The binder covers a long, mostly helical face of the flagellar protein FlgN, where hydrophobic patches alternate with polar and charged side chains. All structures and binding effects here are model predictions, and experiments might show otherwise.

Target: MATTASHHIQKFVRSIAEDVKLYQQLSGLIQQQKALYLKFDGEALNENIQKQMPILNQLGRSASERSQLMRALGLPCNETSVNRIFNALPSKISTQARKQWALLESLVKQCQQDNQSNGQSSAAFQELVSQLKQPVQHTYEERSF

Starting binder: RRRRRRRRILREIERLHEEIRERERRQQRRRGSGGDLLFGERFEDLQAALDVITLEAKLFQLILEFLREVE

This is the structural model for those sequences.
């Protein structure tokens, strides 16, 4: 019987709900980051980004695990295969999984939009960094003889 | 030592910035093939978006690290 395939499908679906929670936390941190940037609070910004990094790393691991589960099911890693996984579920469970998958997309769009706003601020930091790369040349001790 | 470390951080900032721009250009090319394409394929769009978000966080972390080294 296909109890191994059932375990893979269940793990795939559970990972979606787990990632929704992580993206909700990330979204909150990105929104807080915007406010902290407007205050120029470098220490709070550092603490904020340090909280983001483990969430992002776990989301990356979770996405990689979903790809591994799809390959173990003999499926290519694409949206058609995700739909085929959902179609293999009982109707009630499939409907909830599809809602969570759509919520992931909504959350990632929100995070991207907020990051684009912060990226404009990051571009200003990058411009400042570029100006600091220009050397200040005061070499009074190098007078010619 | 601090001057050499600052130069290393600046080079990495520039590298990440260029990688982010490259990934954004790839997203734009997908969009250019016929409409609203930012999330046209959920599976692929989620991964691409997560990669960009992750790189932006790393870039911001390096910028804050650089500002600490300038002090």
């Amino acid at each position: 019987m296909a109890t191994t395939a059932s375990h893979h499908i269940q793990k795939f679906v559970r990972s979606i709900a787990e990632d929704v929670k992580l993206y909700q936390q990330l979204s909150g941190l990105i929104q807080q980051q915007k406010a902290l940037y407007l205050k120029f609070d470098g220490e709070a910004l550092n603490e904020n980004i340090q909280k983001q990094m483990p969430i992002l790393n776990q989301l990356g691991r979770s996405a990689s695990e979903r790809s591994q589960l799809m390959r173990a099911l003999g499926l290519p890693c694409n949206e058609t295969s995700v739909n085929r996984i959902f179609n293999a579920l009982p109707s009630k469970i499939s409907t909830q999984a599809r809602k969570q998958w759509a919520l992931l997309e909504s959350l990632v769009k929100q995070c991207q939009q907020d990051n684009q706003s912060n990226g404009q601020s990051s571009a200003a930091f990058q411009e400042l960094v570029s100006q600091l790369k220009q050397p200040v040349q005061h070499t009074y001790e190098e007078r010619s003889f | 030592r601090r001057r050499r470390r600052r130069r290393r951080i600046l080079r990495e900032i520039e590298r990440l910035h260029e990688e982010i721009r490259e990934r954004e250009r790839r997203q734009q090319r997908r969009r250019g093939s016929g409409g609203d394409l930012l999330f046209g394929e959920r599976f692929e769009d989620l991964q691409a978006a997560l990669d960009v978000i992750t790189l932006e966080a790393k870039l911001f972390q390096l910028i804050l690290e650089f500002l600490r080294e300038v002090e």

The binder's second helix makes most of the initial contacts. Binder Phe43 lies among target Met70, Val82 and Trp101, Leu50 and Ile53 meet target Leu59 and Leu56, and Phe60 rests against target Leu45, Ile49 and Phe125. Substitutions always refer to the binder and are made on the running best, initially this design.

After p.Glu14Arg, p.Glu41Lys, p.Phe43Met and p.Leu50Asp in round 1, the binder is predicted to lose much of its affinity. No reliable pose emerges. Possible causes include removing the salt bridge to target Lys133, losing the ring at 43 and placing a carboxylate beside target Leu59.

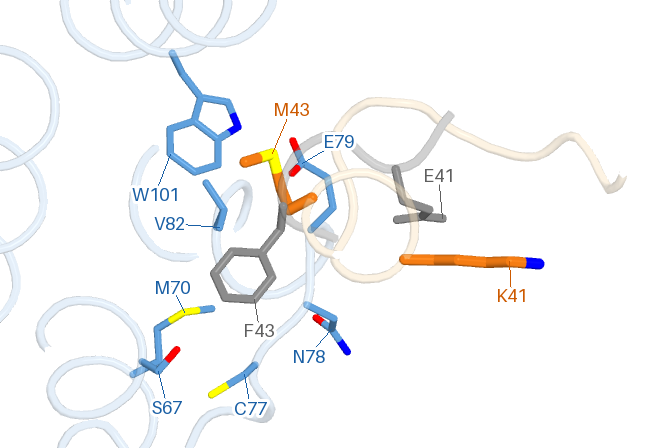
p.Phe43Met and p.Glu41Lys overlaid on the earlier pose near target Met70, Glu79 and Trp101, with old side chains gray, new ones orange and target residues blue. The close-ups each come from a single predicted structure, whose polar contacts are dashed; the discussion ignores those that don't recur across predictions.

Round 2 tries p.Arg42Lys, p.Phe43Tyr, p.Phe60Ile and p.Leu64Met: predicted binding is flat against the running best. Lysine preserves the salt bridge to target Glu105, and tyrosine keeps the ring's packing while hydrogen bonding to target Ser67. The smaller Ile60 loses target Gln33 and Phe125, perhaps offsetting that addition.

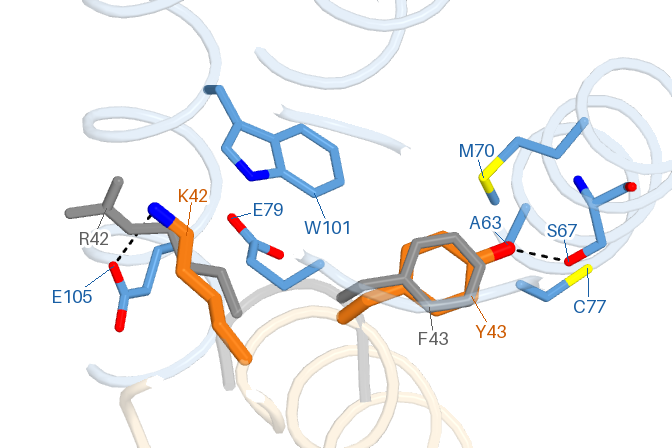
p.Phe43Tyr and p.Arg42Lys with target Ser67, Trp101 and Glu105.

Adding p.Phe39Ser, p.Arg42Ala, p.Phe43Tyr and p.Leu67Ile in round 3 should leave predicted binding about the same. Tyr43 again reaches target Ser67. Alanine cannot pair with target Glu105, which suggests that this salt bridge is dispensable.

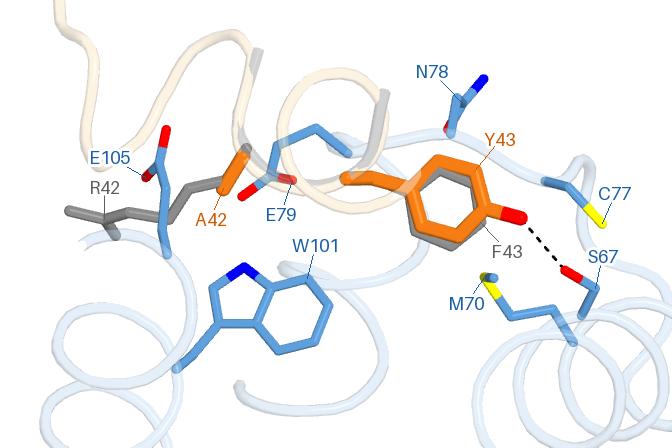
p.Phe43Tyr and p.Arg42Ala with target Ser67, Glu79 and Glu105.

After round 4's p.Arg42Gln, p.Glu44Gln, p.Leu50Met and p.Glu56Leu, modelled affinity falls far below the running best. The binder adopts another pose, in which Gln42 has no stable partner and Met50 meets target Leu56 instead of Leu59. No single substitution can be blamed for the move.

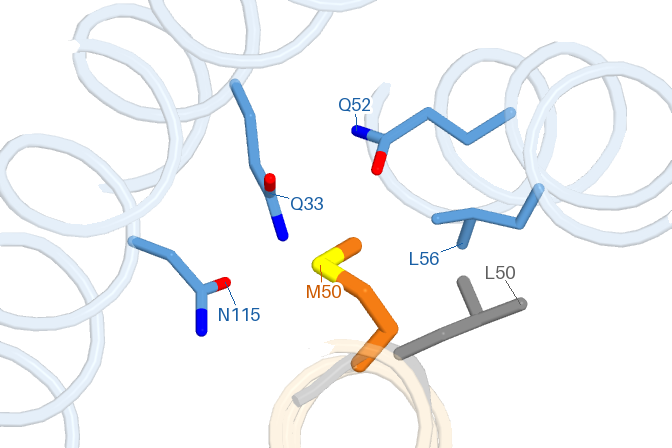
p.Leu50Met near target Leu56, with the old binder overlaid on the new pose.

Round 5 brings p.Leu38Phe, p.Arg42Leu, p.Ala49Lys and p.Phe60Trp: computed binding is sharply down, with no dependable pose. Binder Ala49 normally lies against target Val108 and Gln112, where a long, charged lysine may not fit. Tryptophan could likewise crowd the site at 60.

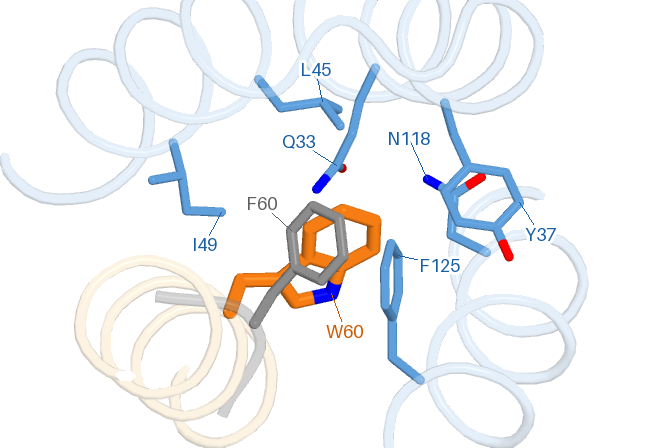
p.Phe60Trp overlaid on the earlier pose near target Leu45, Ile49 and Phe125.

Adding p.Arg42Asp, p.Gln47Arg, p.Ala57Gly and p.Phe60Glu in round 6 is expected to make binding much weaker. The complex is too uncertain to read contacts from. Glycine may loosen the helix where alanine met target Ile49, while the two new acids would face target Glu105 and a largely hydrophobic patch.

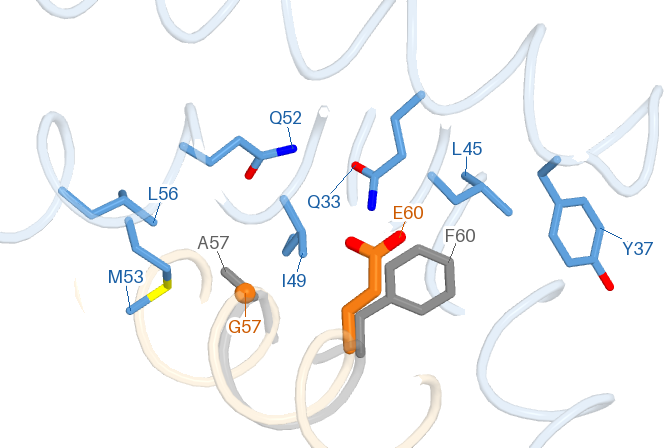
p.Phe60Glu and p.Ala57Gly overlaid on the earlier pose near target Leu45 and Ile49.

After p.Thr54Phe, p.Lys58Ile, p.Leu59Phe and p.Gln61Ile in round 7, the binder shows a large predicted loss in affinity and no credible placement. Binder Lys58 and Gln61 lean on target Met53 and Ile49, but making this stretch more hydrophobic does not help. Rigid rings and branched side chains may fit it poorly.

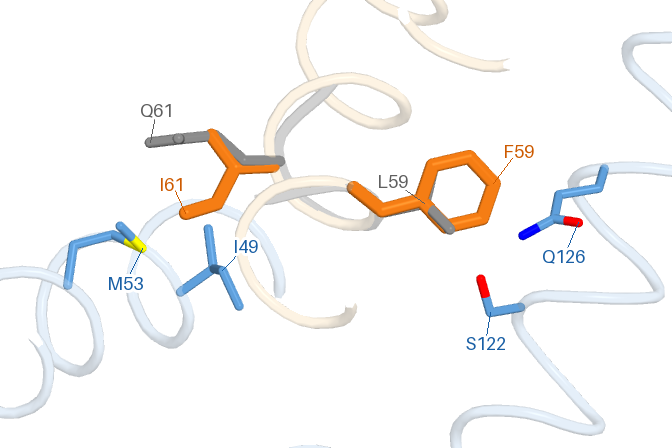
p.Gln61Ile and p.Leu59Phe overlaid on the earlier pose near target Ile49, Met53 and Gln126.

Round 8 combines p.His17Arg, p.Phe39Ser, p.Arg42Ser and p.Phe43Tyr: modelled binding holds level. Tyr43 gains the bond to target Ser67 but lacks the backbone bond to Glu79. Arg17 only grazes target Gln126, to which histidine hydrogen bonded, and Ser42 gives up the salt bridge.

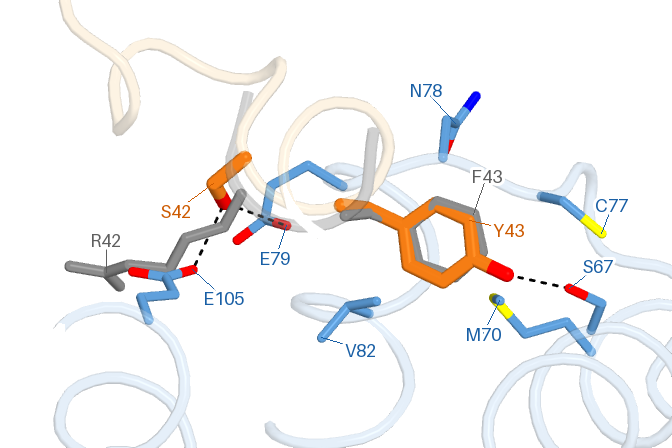
p.Phe43Tyr and p.Arg42Ser with target Ser67, Glu79 and Glu105.

Adding p.Arg42Asn, p.Leu50Asn, p.Leu59Ala and p.Ile63Val in round 9 should weaken predicted binding greatly. The pose shifts, and Asn50 trades packing on target Leu59 for a hydrogen bond to target Tyr23. Shrinking three hydrophobic side chains together may leave the helix poorly supported.

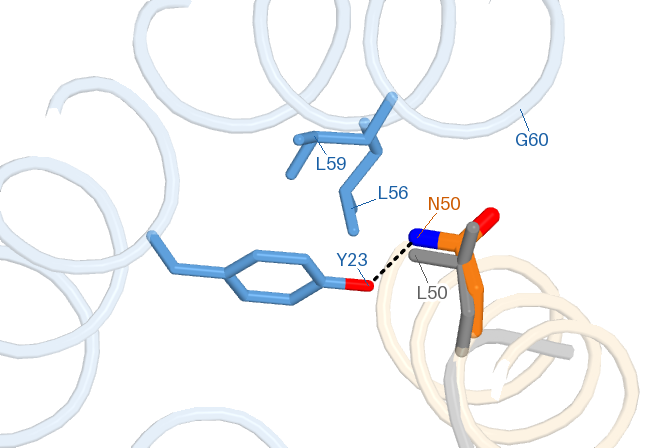
p.Leu50Asn with target Tyr23 and Leu59.

After round 10's p.Leu38Tyr, p.Glu44Asp, p.Phe60Tyr and p.Leu67Asn, computed affinity is on a par with the running best. Tyr60 keeps target Ile49 and exchanges its other partners for Tyr37 and Gln120, so this site seems to accept a more polar ring.

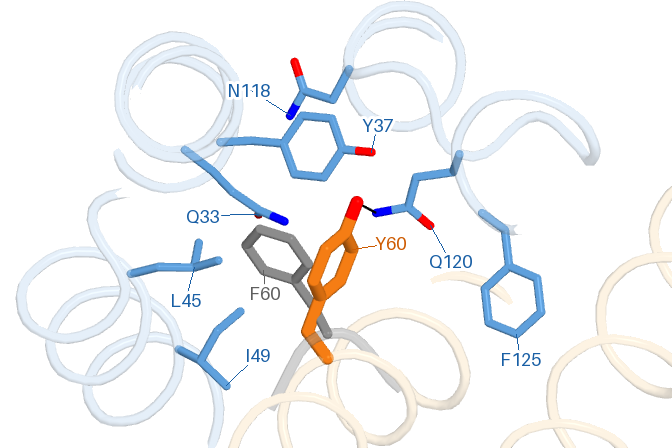
p.Phe60Tyr with target Tyr37, Ile49 and Gln120.

Round 11 tries p.Leu38Asn, p.Phe39Pro, p.Ile53Glu and p.Arg68Tyr: predicted binding is down. Glu53 hydrogen bonds to the backbone of target Gln112 but loses isoleucine's packing on target Leu56. One bond may not repay the cost of shielding a charge from water.

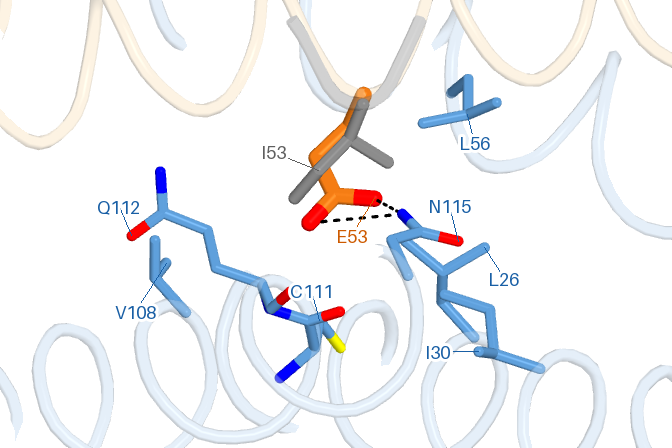
p.Ile53Glu with target Leu56, Cys111 and Gln112.

Adding p.Leu38Pro, p.Leu46Met, p.Val52Ile and p.Val70Leu in round 12 is expected to make binding tighter. Flexible Met46 retains leucine's contacts with target Trp101, Leu104 and Val108 and adds Glu105. Leu70 reaches target Leu132, where valine had no partner, while Ile52 skims the target and Pro38 makes no lasting contact. Broader packing plausibly explains the gain, and all four substitutions carry forward.

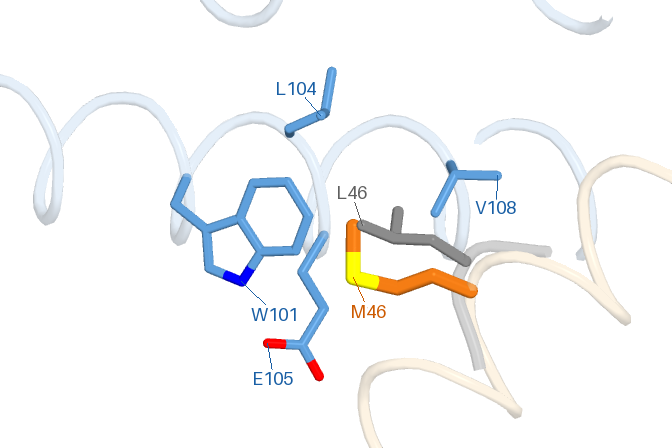
p.Leu46Met with target Trp101, Leu104, Glu105 and Val108.

After p.His17Arg, p.Phe39Ser, p.Phe60Asp and p.Phe66Tyr in round 13, predicted affinity matches the new running best. Asp60 loses target Leu45 but keeps Ile49 and hydrogen bonds to Tyr37. An acid can apparently be accommodated here, so charge at 60 alone is a doubtful explanation for round 6.

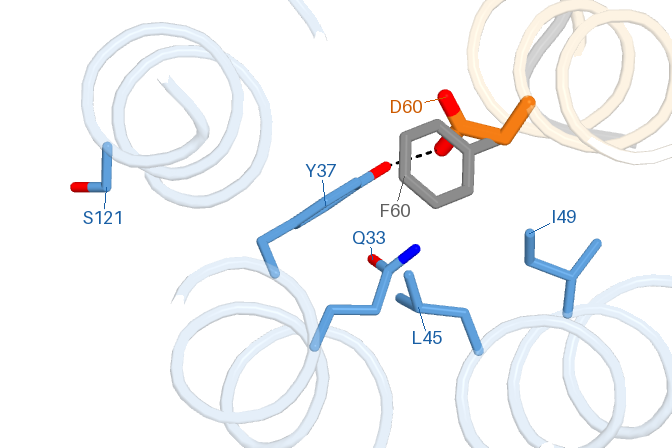
p.Phe60Asp with target Tyr37, Leu45 and Ile49.

Round 14 combines p.Phe39Ser, p.Phe43Tyr, p.Glu56Gln and p.Phe60Asp: computed binding is flat. Asp60 hydrogen bonds to target Gln33, Tyr37 and Ser122, and Tyr43 to target Ser67, while Gln56 packs against target Asn115 instead of bonding to it. The new bonds may merely replace bonds to water.

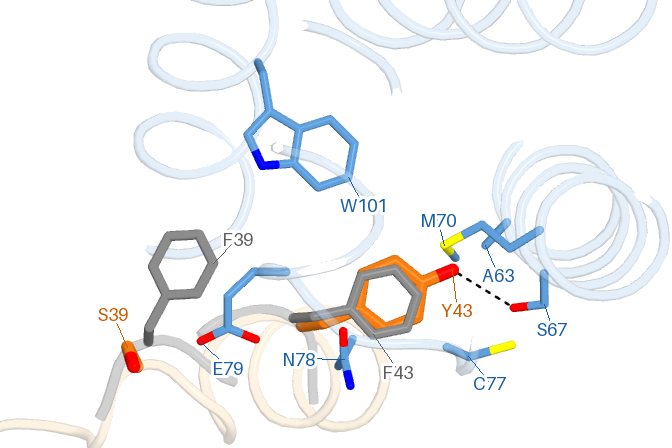
p.Phe43Tyr and p.Phe39Ser with target Ser67, Glu79 and Trp101.

Adding p.His17Arg, p.Phe43Tyr, p.Ile53Met and p.Glu56Gln in round 15 should tighten predicted binding. Arg17 and Tyr43 hydrogen bond to target Gln126 and Ser67. Binder Met53 leaves target Leu56 and joins Gln56 against target Asn115, and the unchanged Phe60 gains target Asn118, Gly119 and Ser122. Only the methionine is newly tried, but it is not tested alone, so the gain belongs to the set. All four carry forward.

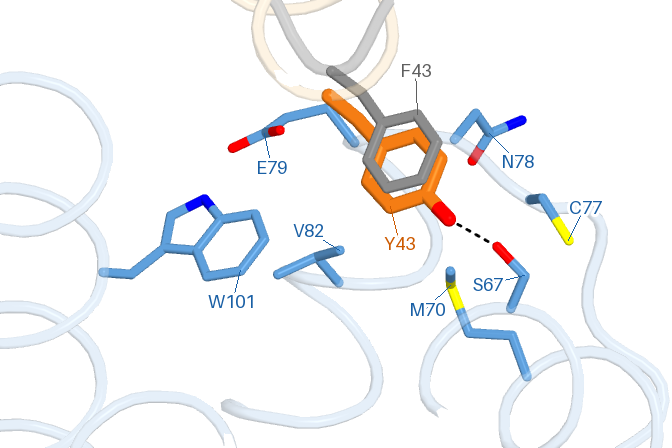
p.Phe43Tyr with target Ser67, Met70 and Trp101.

After round 16's p.Leu37Met, p.Arg42Glu, p.Leu50Asn and p.Ile63Gln, modelled affinity stays level with the running best. Glu42 puts like charge near target Glu79 and Glu105, perhaps offset by Met37 packing on target Glu105, Val108 and Lys109 and by Gln63 bonding to target Ser122 and Gln126. Asn50 now bonds to target Tyr23 while keeping Leu59, so asparagine alone may not explain round 9.

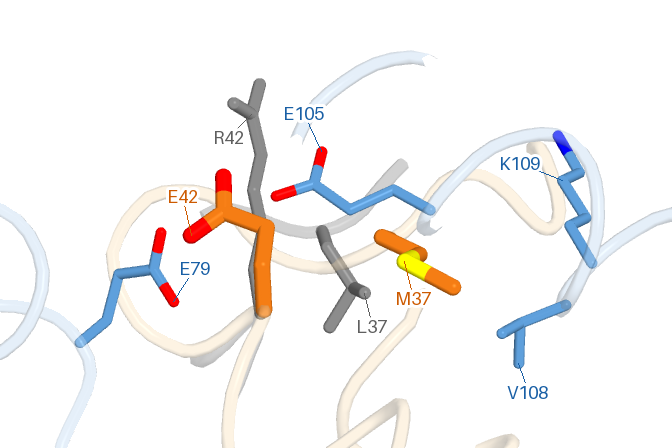
p.Arg42Glu and p.Leu37Met with target Glu79, Glu105 and Lys109.

Round 17 brings p.Leu10Ala, p.Ala49Asp, p.Ala57Arg and p.Leu67Phe: predicted binding is far down. Arg57 hydrogen bonds to target Gln33, Gln52 and Asn115, but the pose shifts, possibly to make room for it. Phe67 loses leucine's packing on target Phe125, Gln126 and Val129, and the binder's first helix loses its bonds to target Gln112 and Gln126.

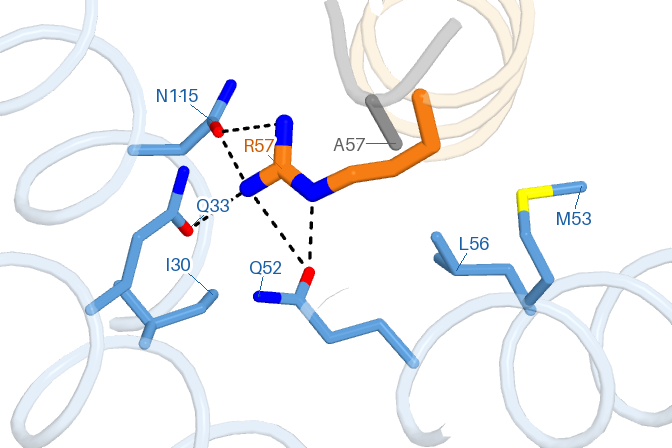
p.Ala57Arg with target Gln33, Gln52 and Asn115.

The best design overall comes from round 15 and includes the substitutions of round 12. It has a confidently modelled interface and is predicted to bind more tightly than the start.

Final binder: RRRRRRRRILREIERLREEIRERERRQQRRRGSGGDLPFGERYEDMQAALDIMTLQAKLFQLILEFLRELE

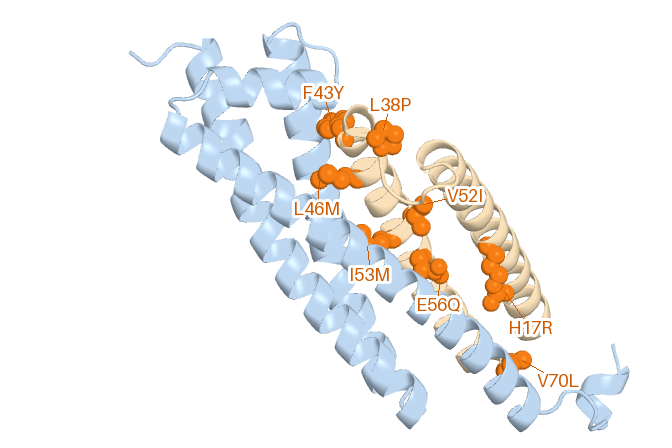
The final complex, with the target pale blue, the binder pale orange and side chains that differ from the start as orange spheres.

The predictions favor a continuous strip of packing along the binder's second helix, though grouped substitutions make each preference an inference. Position 43 suits an aromatic ring beside target Met70 and Trp101. Methionine suits 46, against target Leu104 and Val108, and 53, against target Cys111 and Asn115. Leucines at 50, 64, 67 and 70 and phenylalanine at 60 extend the strip, while first-helix Arg17, Gln27 and Arg31 supply hydrogen bonds to target Gln126 and Gln112.

Positions 42 and 60 can tolerate varied chemistry, and extra hydrogen bonds alone do not reliably improve predicted affinity. The predictions favor keeping alanine at 49 and 57, and avoiding acids at 50 and 53 and wholesale hydrophobic replacement between 54 and 61.